Scientist: The target is a bacterial RelA/SpoT domain-containing protein: MISKAHKSALKAFGEQEHRIKLFASTVLQFFVSHPGLSAEVHSVKIRVKGKDNLLGKLRRKKDLGITVSEDNLFKVITDLAGVRVFHIHAAQFKKIHDAIMTQVNSGDWVLGENPKVFSWDPEADEFFRGLGFEPEIRPTFYTSVHYLVRPSAESDLCCEIQVRTLFEEIWGEIDHSMNYPQPVQSIACREQLRALSKLVGTGGRLVDSIIRSRAEADTLNTSLGAASATSAIPAHSRKALASPAK

The starting minibinder is: GDDDDDDEEEAMRRLERVIRPVIEFLVREGDEEALFFFLKAVLRPFGNIRIQRFLLQLLSEHGLEDVFVDAAMEANDDYEDEEDAEERRRERRR

Structure prediction before any mutation:
Amino acid sequence: MISKAHKSALKAFGEQEHRIKLFASTVLQFFVSHPGLSAEVHSVKIRVKGKDNLLGKLRRKKDLGITVSEDNLFKVITDLAGVRVFHIHAAQFKKIHDAIMTQVNSGDWVLGENPKVFSWDPEADEFFRGLGFEPEIRPTFYTSVHYLVRPSAESDLCCEIQVRTLFEEIWGEIDHSMNYPQPVQSIACREQLRALSKLVGTGGRLVDSIIRSRAEADTLNTSLGAASATSAIPAHSRKALASPAK
Amino acid sequence: GDDDDDDEEEAMRRLERVIRPVIEFLVREGDEEALFFFLKAVLRPFGNIRIQRFLLQLLSEHGLEDVFVDAAMEANDDYEDEEDAEERRRERRR
Repeated sequence: MISKAHKSALKAFGEQEHRIKLFASTVLQFFVSHPGLSAEVHSVKIRVKGKDNLLGKLRRKKDLGITVSEDNLFKVITDLAGVRVFHIHAAQFKKIHDAIMTQVNSGDWVLGENPKVFSWDPEADEFFRGLGFEPEIRPTFYTSVHYLVRPSAESDLCCEIQVRTLFEEIWGEIDHSMNYPQPVQSIACREQLRALSKLVGTGGRLVDSIIRSRAEADTLNTSLGAASATSAIPAHSRKALASPAK
Repeated sequence: GDDDDDDEEEAMRRLERVIRPVIEFLVREGDEEALFFFLKAVLRPFGNIRIQRFLLQLLSEHGLEDVFVDAAMEANDDYEDEEDAEERRRERRR
């Protein structure tokens, strides 16, 4: 039933699973404990692939002409461990990205590949290109930002970091419930899932607009309060201090 | 805005005050199985970054970070990566 090559890969996975979990744990703890990300990150998830799911992936790779064994397992299969980092609105992404790249630039993590953005939205495309990404469009309109990190250049271990909004994660859950274990055959359902991704994107832009409007109102109230203090005209401000950081 | 943040902050502090003595008791008893179950029960409905950080910090004080990580993994065992989903879509199934 299970090929000799796949048995050897599963054995190698079992032998290294502790080290895989340990590295993924350090990635999880980095985000959870990071003092500069408390306002940016909503929550973090961690996963190590189960042996049954790994065997399924090995069989799918073989169907694509790639035989995986203990010799190439850790080079071919890069999603043995994953950490998902969730944020609410688009402006929060940059600090998360910068925290990851600080780890990379210091050498504490090594990139296993160039970071990837999957995005269909032209306005998001401009934002990500401004950060040095080259966004890709998936047929399902899946959206996510992916980093593949290793603990050192000499290590075969890796962890996939996926950064998403909560809206994007909800879409992924709905897509999964409709297409697991077998894809939906209905063209209408597939098109409706793509339409849902567009609604998710529109909702995210509205949230960003709401946040900008609140910030503009807070800035105006601070400016009116400061102007009133210098001109003796009463002013109302939610913040008595003149702060540029709101 | 600020009123909403204060209400959420106070609610989280109250939750933390309930959680801390339970964890400290289970640690003193050395009952890691009960601790793991309790952590899972907290993380599933309340697992935002504030609670995650609180739990991690508290367990780290006792050298039990690995129990926190195991509980966090258990809460997430069923999610599927997009690459796997795309590969499944390419299979010839009818």

Colleague: Every structure and binding outcome here is a prediction, with no measurement behind it.

Scientist: With Q to R at position 52, D to E at 84 and E to D at 87, is the binder a weaker or stronger partner?

Colleague: Far weaker, the prediction says. Binder Q52 originally hydrogen-bonds to the backbone of target V44, while D84 and E87 pair with a basic target patch around K57 and R60. The candidate cannot be placed reliably, so the cause is unclear.

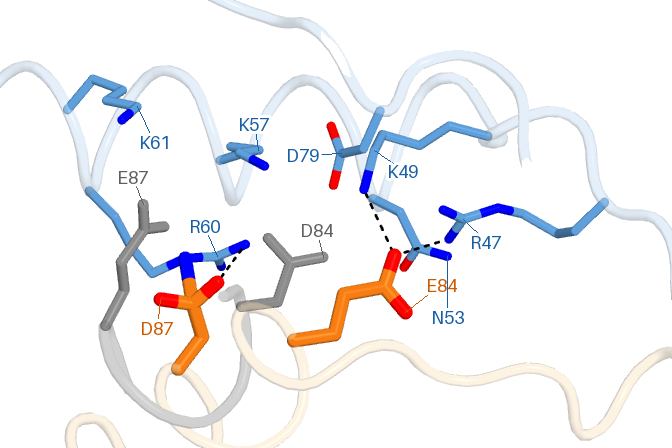
D to E at 84 and E to D at 87 (old side chains gray, new orange), with target residues including K57 and R60 in blue. Each close-up shows one of several predicted models, with close polar atoms joined by dashes; the text follows the consensus of the predictions, so the two can differ.

Scientist: Any binding penalty from E to D at position 87 alone?

Colleague: None predicted, and no bonus, so the start remains the running best. The shorter acid loses its salt bridges to target K57, R60 and K61, which suggests they are dispensable here.

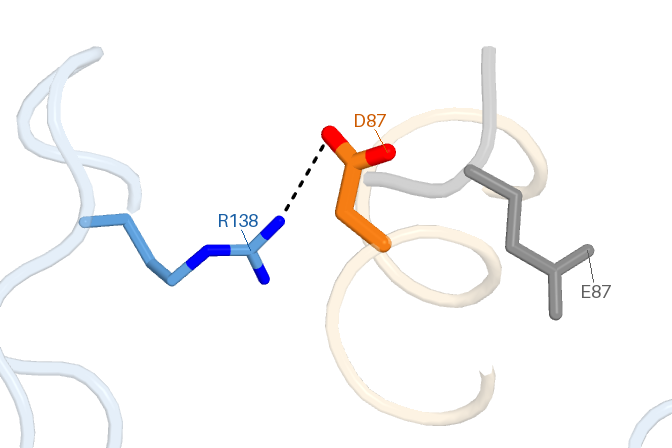
E to D at 87, with target R138, the old binder overlaid on the new pose.

Scientist: With L to K at position 56, E to L at 65 and N to T at 76, is the complex more or less stable?

Colleague: Much less stable, as modelled, with no dependable arrangement. Binder L56 originally rests against target Q29 and V32, N76 hydrogen-bonds to the target's I46 backbone, and E65 only grazes Q29. A charge beside nonpolar V32 may hurt, but that isn't isolated.

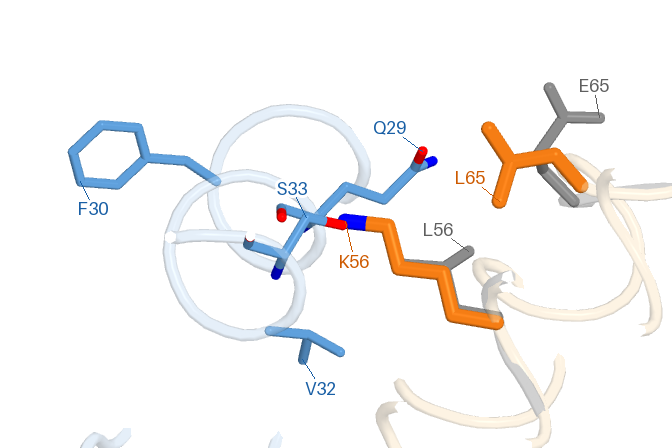
L to K at 56 and E to L at 65, overlaid on the earlier pose, with target Q29 and V32.

Scientist: Does the binder hold on as well with F to K at position 36, M to L at 73 and R to Y at 93?

Colleague: Yes, and better, by prediction; this becomes the running best. Binder L73 keeps methionine's packing against target K21 and I46 and trades V48 for R47. Y93 gains packing and a hydrogen bond with target R190, while position 36 stays off the interface. Either altered contact could contribute.

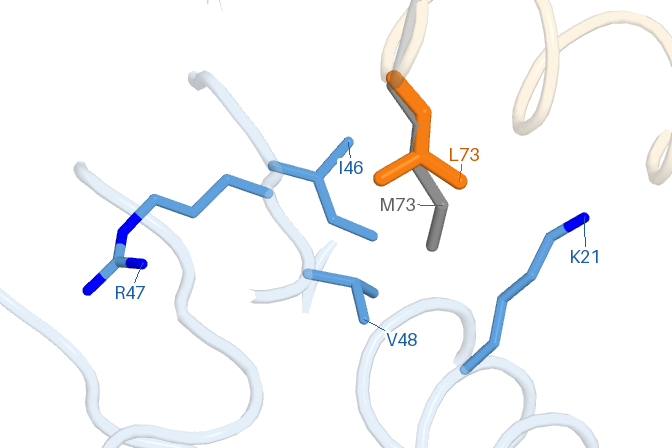
M to L at 73, with target K21, I46, R47 and V48.

Scientist: Do D to M at position 2, D to Y at 5 and R to N at 92 make a weaker or stronger partner?

Colleague: Neither, as computed, so they aren't kept. Binder positions 2 and 5 make no lasting contact, and 92 swaps a hydrogen bond to target Q182 for packing against P183.

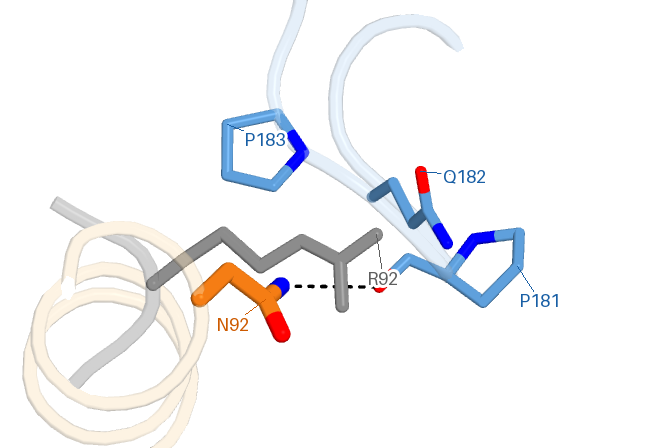
R to N at 92, with target Q182 and P183, the old binder overlaid on the new pose.

Scientist: Any penalty from D to E at position 81?

Colleague: None; it's a predicted bonus, and it joins the running best. Binder D81 pairs with target R47 but sits near the target's acidic D79 and E160. The longer glutamate lies against target H176 and Y180 instead. The binder shifts, its Y79 reaching target K45 and I46 and its E80 pairing with R47. Less repulsion and better seating plausibly explain the gain.

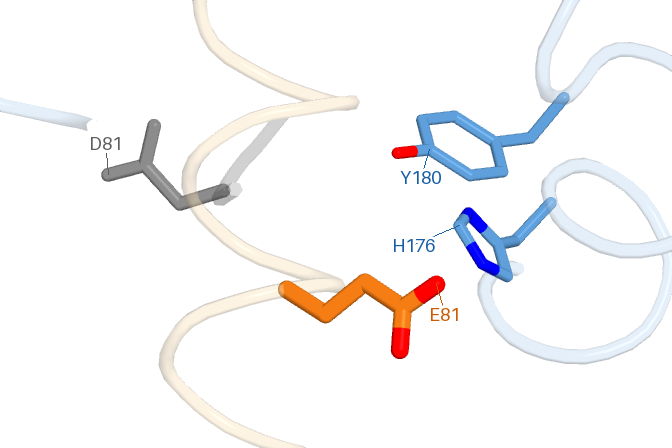
D to E at 81, with target H176 and Y180, the old binder overlaid on the new pose.

Scientist: Would R to F at position 13, R to K at 88 and Y to F at 93 make the complex more or less stable?

Colleague: Far less stable, in the prediction. Binder position 93 loses its packing against target P139, but 88 stays against target R60 and 13 remains out of contact. These modest changes don't explain so large a drop.

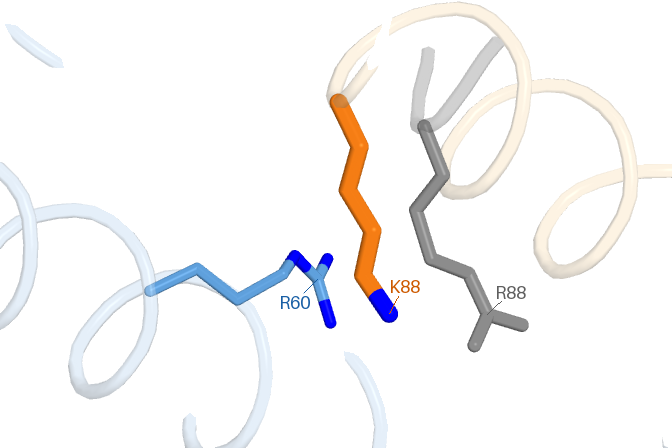
R to K at 88, with target R60, the old binder overlaid on the new pose.

Scientist: Does it hold on as well with R to P at position 94?

Colleague: Just as well, as modelled, and the running best stands. This terminal binder residue goes from no steady contact to brushing target R138, so little seems at stake.

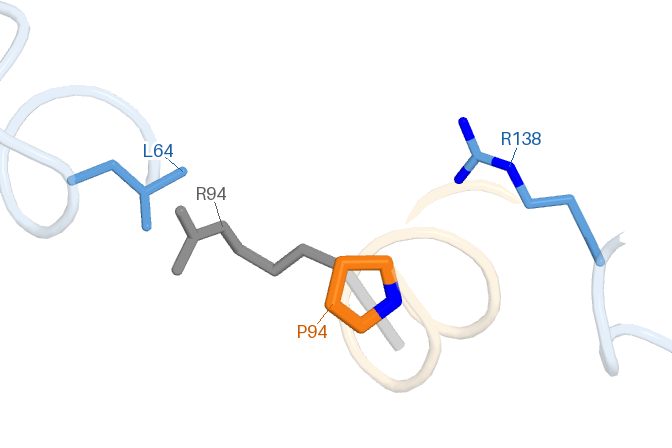
R to P at 94, with target L64 and R138.

Scientist: Is the candidate with V to K at position 69, N to R at 76 and E to T at 80 weaker or stronger?

Colleague: Predicted to be far weaker, with no trustworthy placement. In the running best, binder V69 touches target S25, N76 hydrogen-bonds to the I46 backbone, and E80 engages target R47, G50 and N53. Adding positive charges and removing an acid probably suits this largely basic surface poorly.

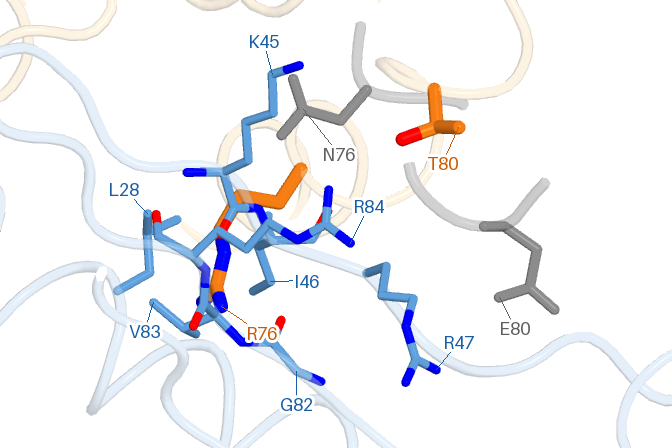
E to T at 80 and N to R at 76, overlaid on the earlier pose, with target K45, I46 and R47.

Scientist: Any penalty from E to R at position 65, E to T at 87 and R to K at 88?

Colleague: Yes, a large predicted one. Binder R65 gains a hydrogen bond to target Q29, but 87 and 88 leave the patch around target R60, and the binder shifts, pulling Y79 off target K45 and I46. Losing E87's salt bridges is tolerated in an earlier candidate, so the wider rearrangement may matter more.

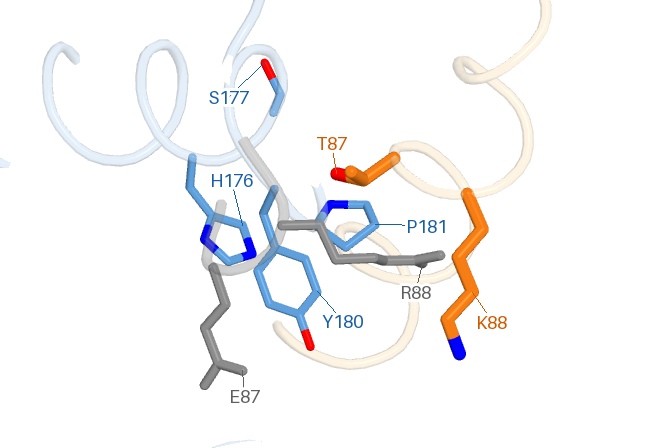
E to T at 87 and R to K at 88, with target H176 and Y180, the old binder overlaid on the new pose.

Scientist: With E to Y at position 81, D to L at 84 and E to Q at 87, is the complex more or less stable?

Colleague: Less stable, as computed. The binder moves and all three positions disengage: 81 from target H176 and Y180, 84 from N53 and R60, and 87 from K49, K57 and R60. Removing so much negative charge likely reduces attraction to the basic patch.

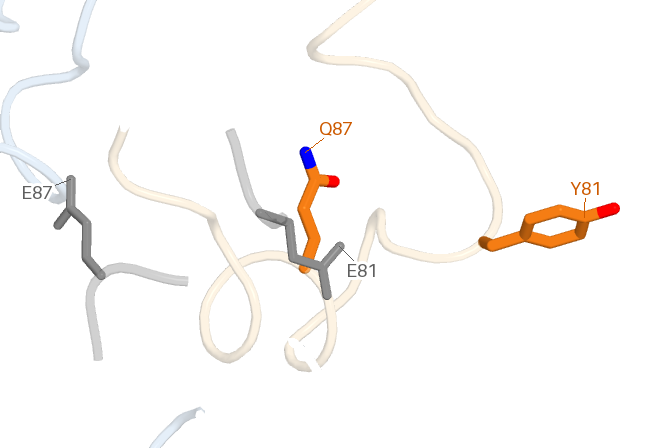
E to Q at 87 and E to Y at 81, the old binder overlaid on the new pose.

Scientist: Does it hold on as well with R to Q at position 88?

Colleague: Yes, equally well by prediction, so arginine stays. Glutamine still lies against target R60 without the like charge, but binder E80 loses its salt bridge to target R47. The effects may cancel.

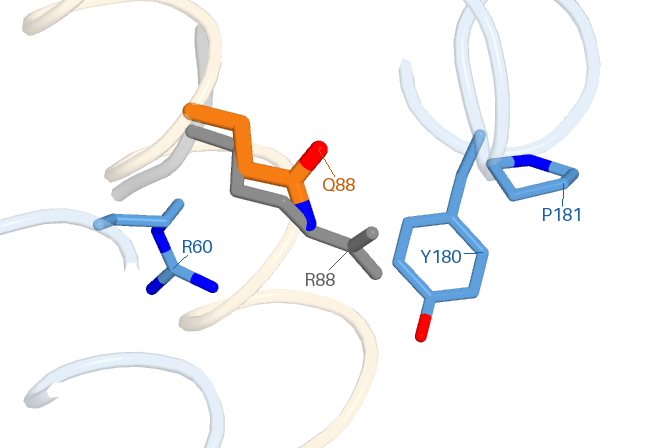
R to Q at 88, with target R60, Y180 and P181.

Scientist: Does L to F at position 73 give a weaker or stronger partner?

Colleague: Neither, as modelled, and leucine stays. The ring keeps contact with target K21, I46 and R47 and adds V48, while binder D70 loses its salt bridge to K21. The site seems to accept extra bulk without rewarding it.

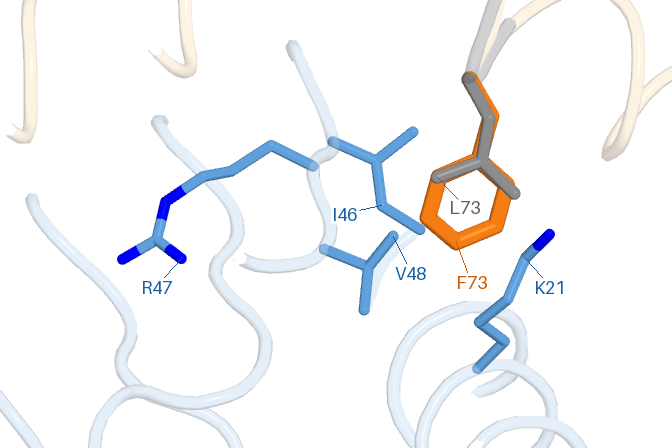
L to F at 73, with target K21, I46, R47 and V48.

Scientist: Any penalty from L to V at position 56, E to R at 82 and D to Y at 84?

Colleague: A heavy one is predicted. The smaller binder V56 keeps target V32 but loses Q29, and Y84 gives up the salt bridge to target R60. Binder R82 now pairs with target E169 and E173, but faces positive R164 and R84, the glutamate's former partner. The new pairings apparently don't cover the combined losses.

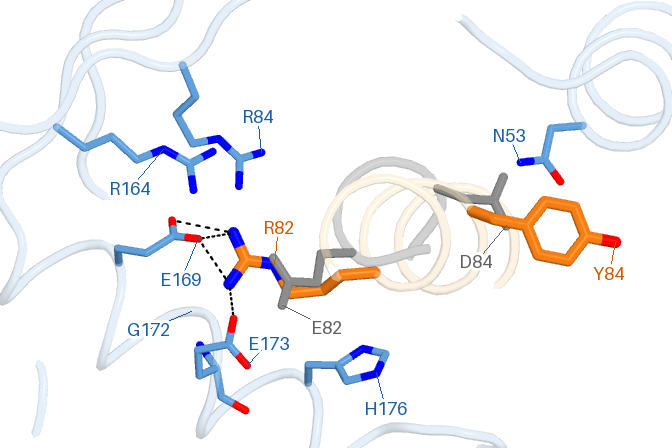
E to R at 82 and D to Y at 84, with target N53, R84, R164, E169 and E173.

Scientist: Would E to A at position 8, N to T at 48 and E to D at 80 make the complex more or less stable?

Colleague: More stable, the prediction says, and all three are kept. Binder D80 retains the salt bridge to target R47 and hydrogen bonds to G50 and N53, while binder R90 gains a hydrogen bond to target Y142. Position 8 makes no contact, and 48 still only skims target H42 and S43. A shorter acid may be easier to hold in place, but no substitution can take sole credit.

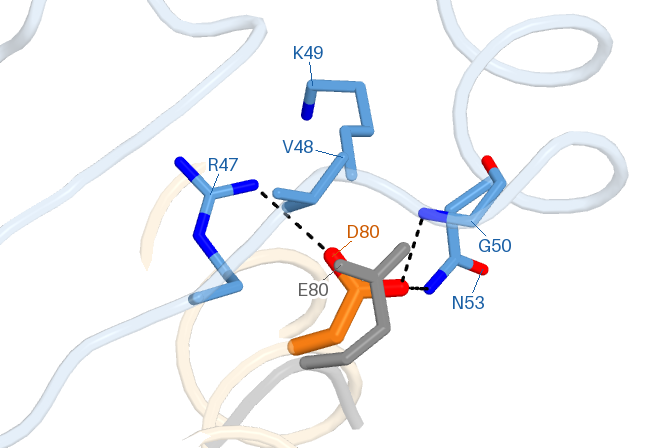
E to D at 80, with target R47, K49, G50 and N53.

Scientist: Does it hold on as well with S to R at position 60, E to A at 83 and R to P at 94?

Colleague: Just as well, as computed, so none is adopted. The binder's new R60 hydrogen-bonds to target Q29, and P94 stays peripheral. Alanine at 83 gives up bonds to target R84 and Q162 but escapes the target's acidic D79 and E160, perhaps an even trade.

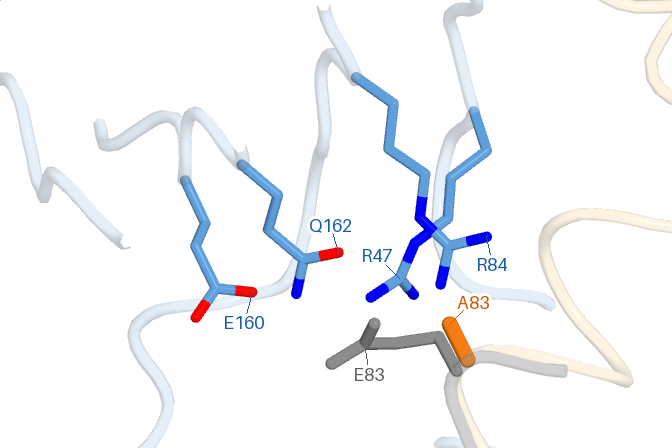
E to A at 83, with target R47, R84, E160 and Q162.

Scientist: Which design is best overall?

Colleague: The one carrying A8, K36, T48, L73, D80, E81 and Y93, predicted to bind far better than the start: GDDDDDDAEEAMRRLERVIRPVIEFLVREGDEEALKFFLKAVLRPFGTIRIQRFLLQLLSEHGLEDVFVDAALEANDDYDEEEDAEERRRERYR

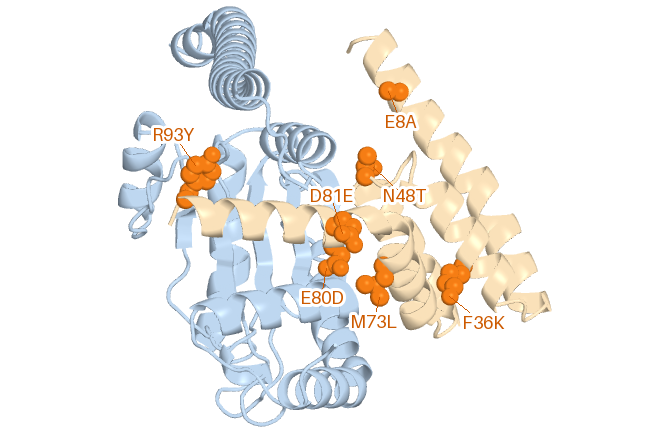
The final complex, target pale blue and binder pale orange, with side chains that differ from the start as orange spheres.

Scientist: What does this target want from a binder?

Colleague: The predictions favor nonpolar binder residues at 49 and 56 against target V32, and leucine or phenylalanine at 73 against target I46. Binder I49, Q52 and N76 hydrogen-bond to the backbone of a target strand, and aromatic Y79 lies across target K45 to R47.

Further along the binder's fourth helix, they favor well-placed acids: D80 by target R47, E82 and E86 by target R84, and D84 and E87 by target R60. The clearest single lesson is glutamate over aspartate at 81, reaching target Y180 and avoiding the target's acids.

They disfavor stripping several of those acids together. Every candidate changing binder Q52, L56, N76 or D84, or putting lysine at 88, also fares worse, though always alongside other substitutions, so those are cautions rather than proven requirements.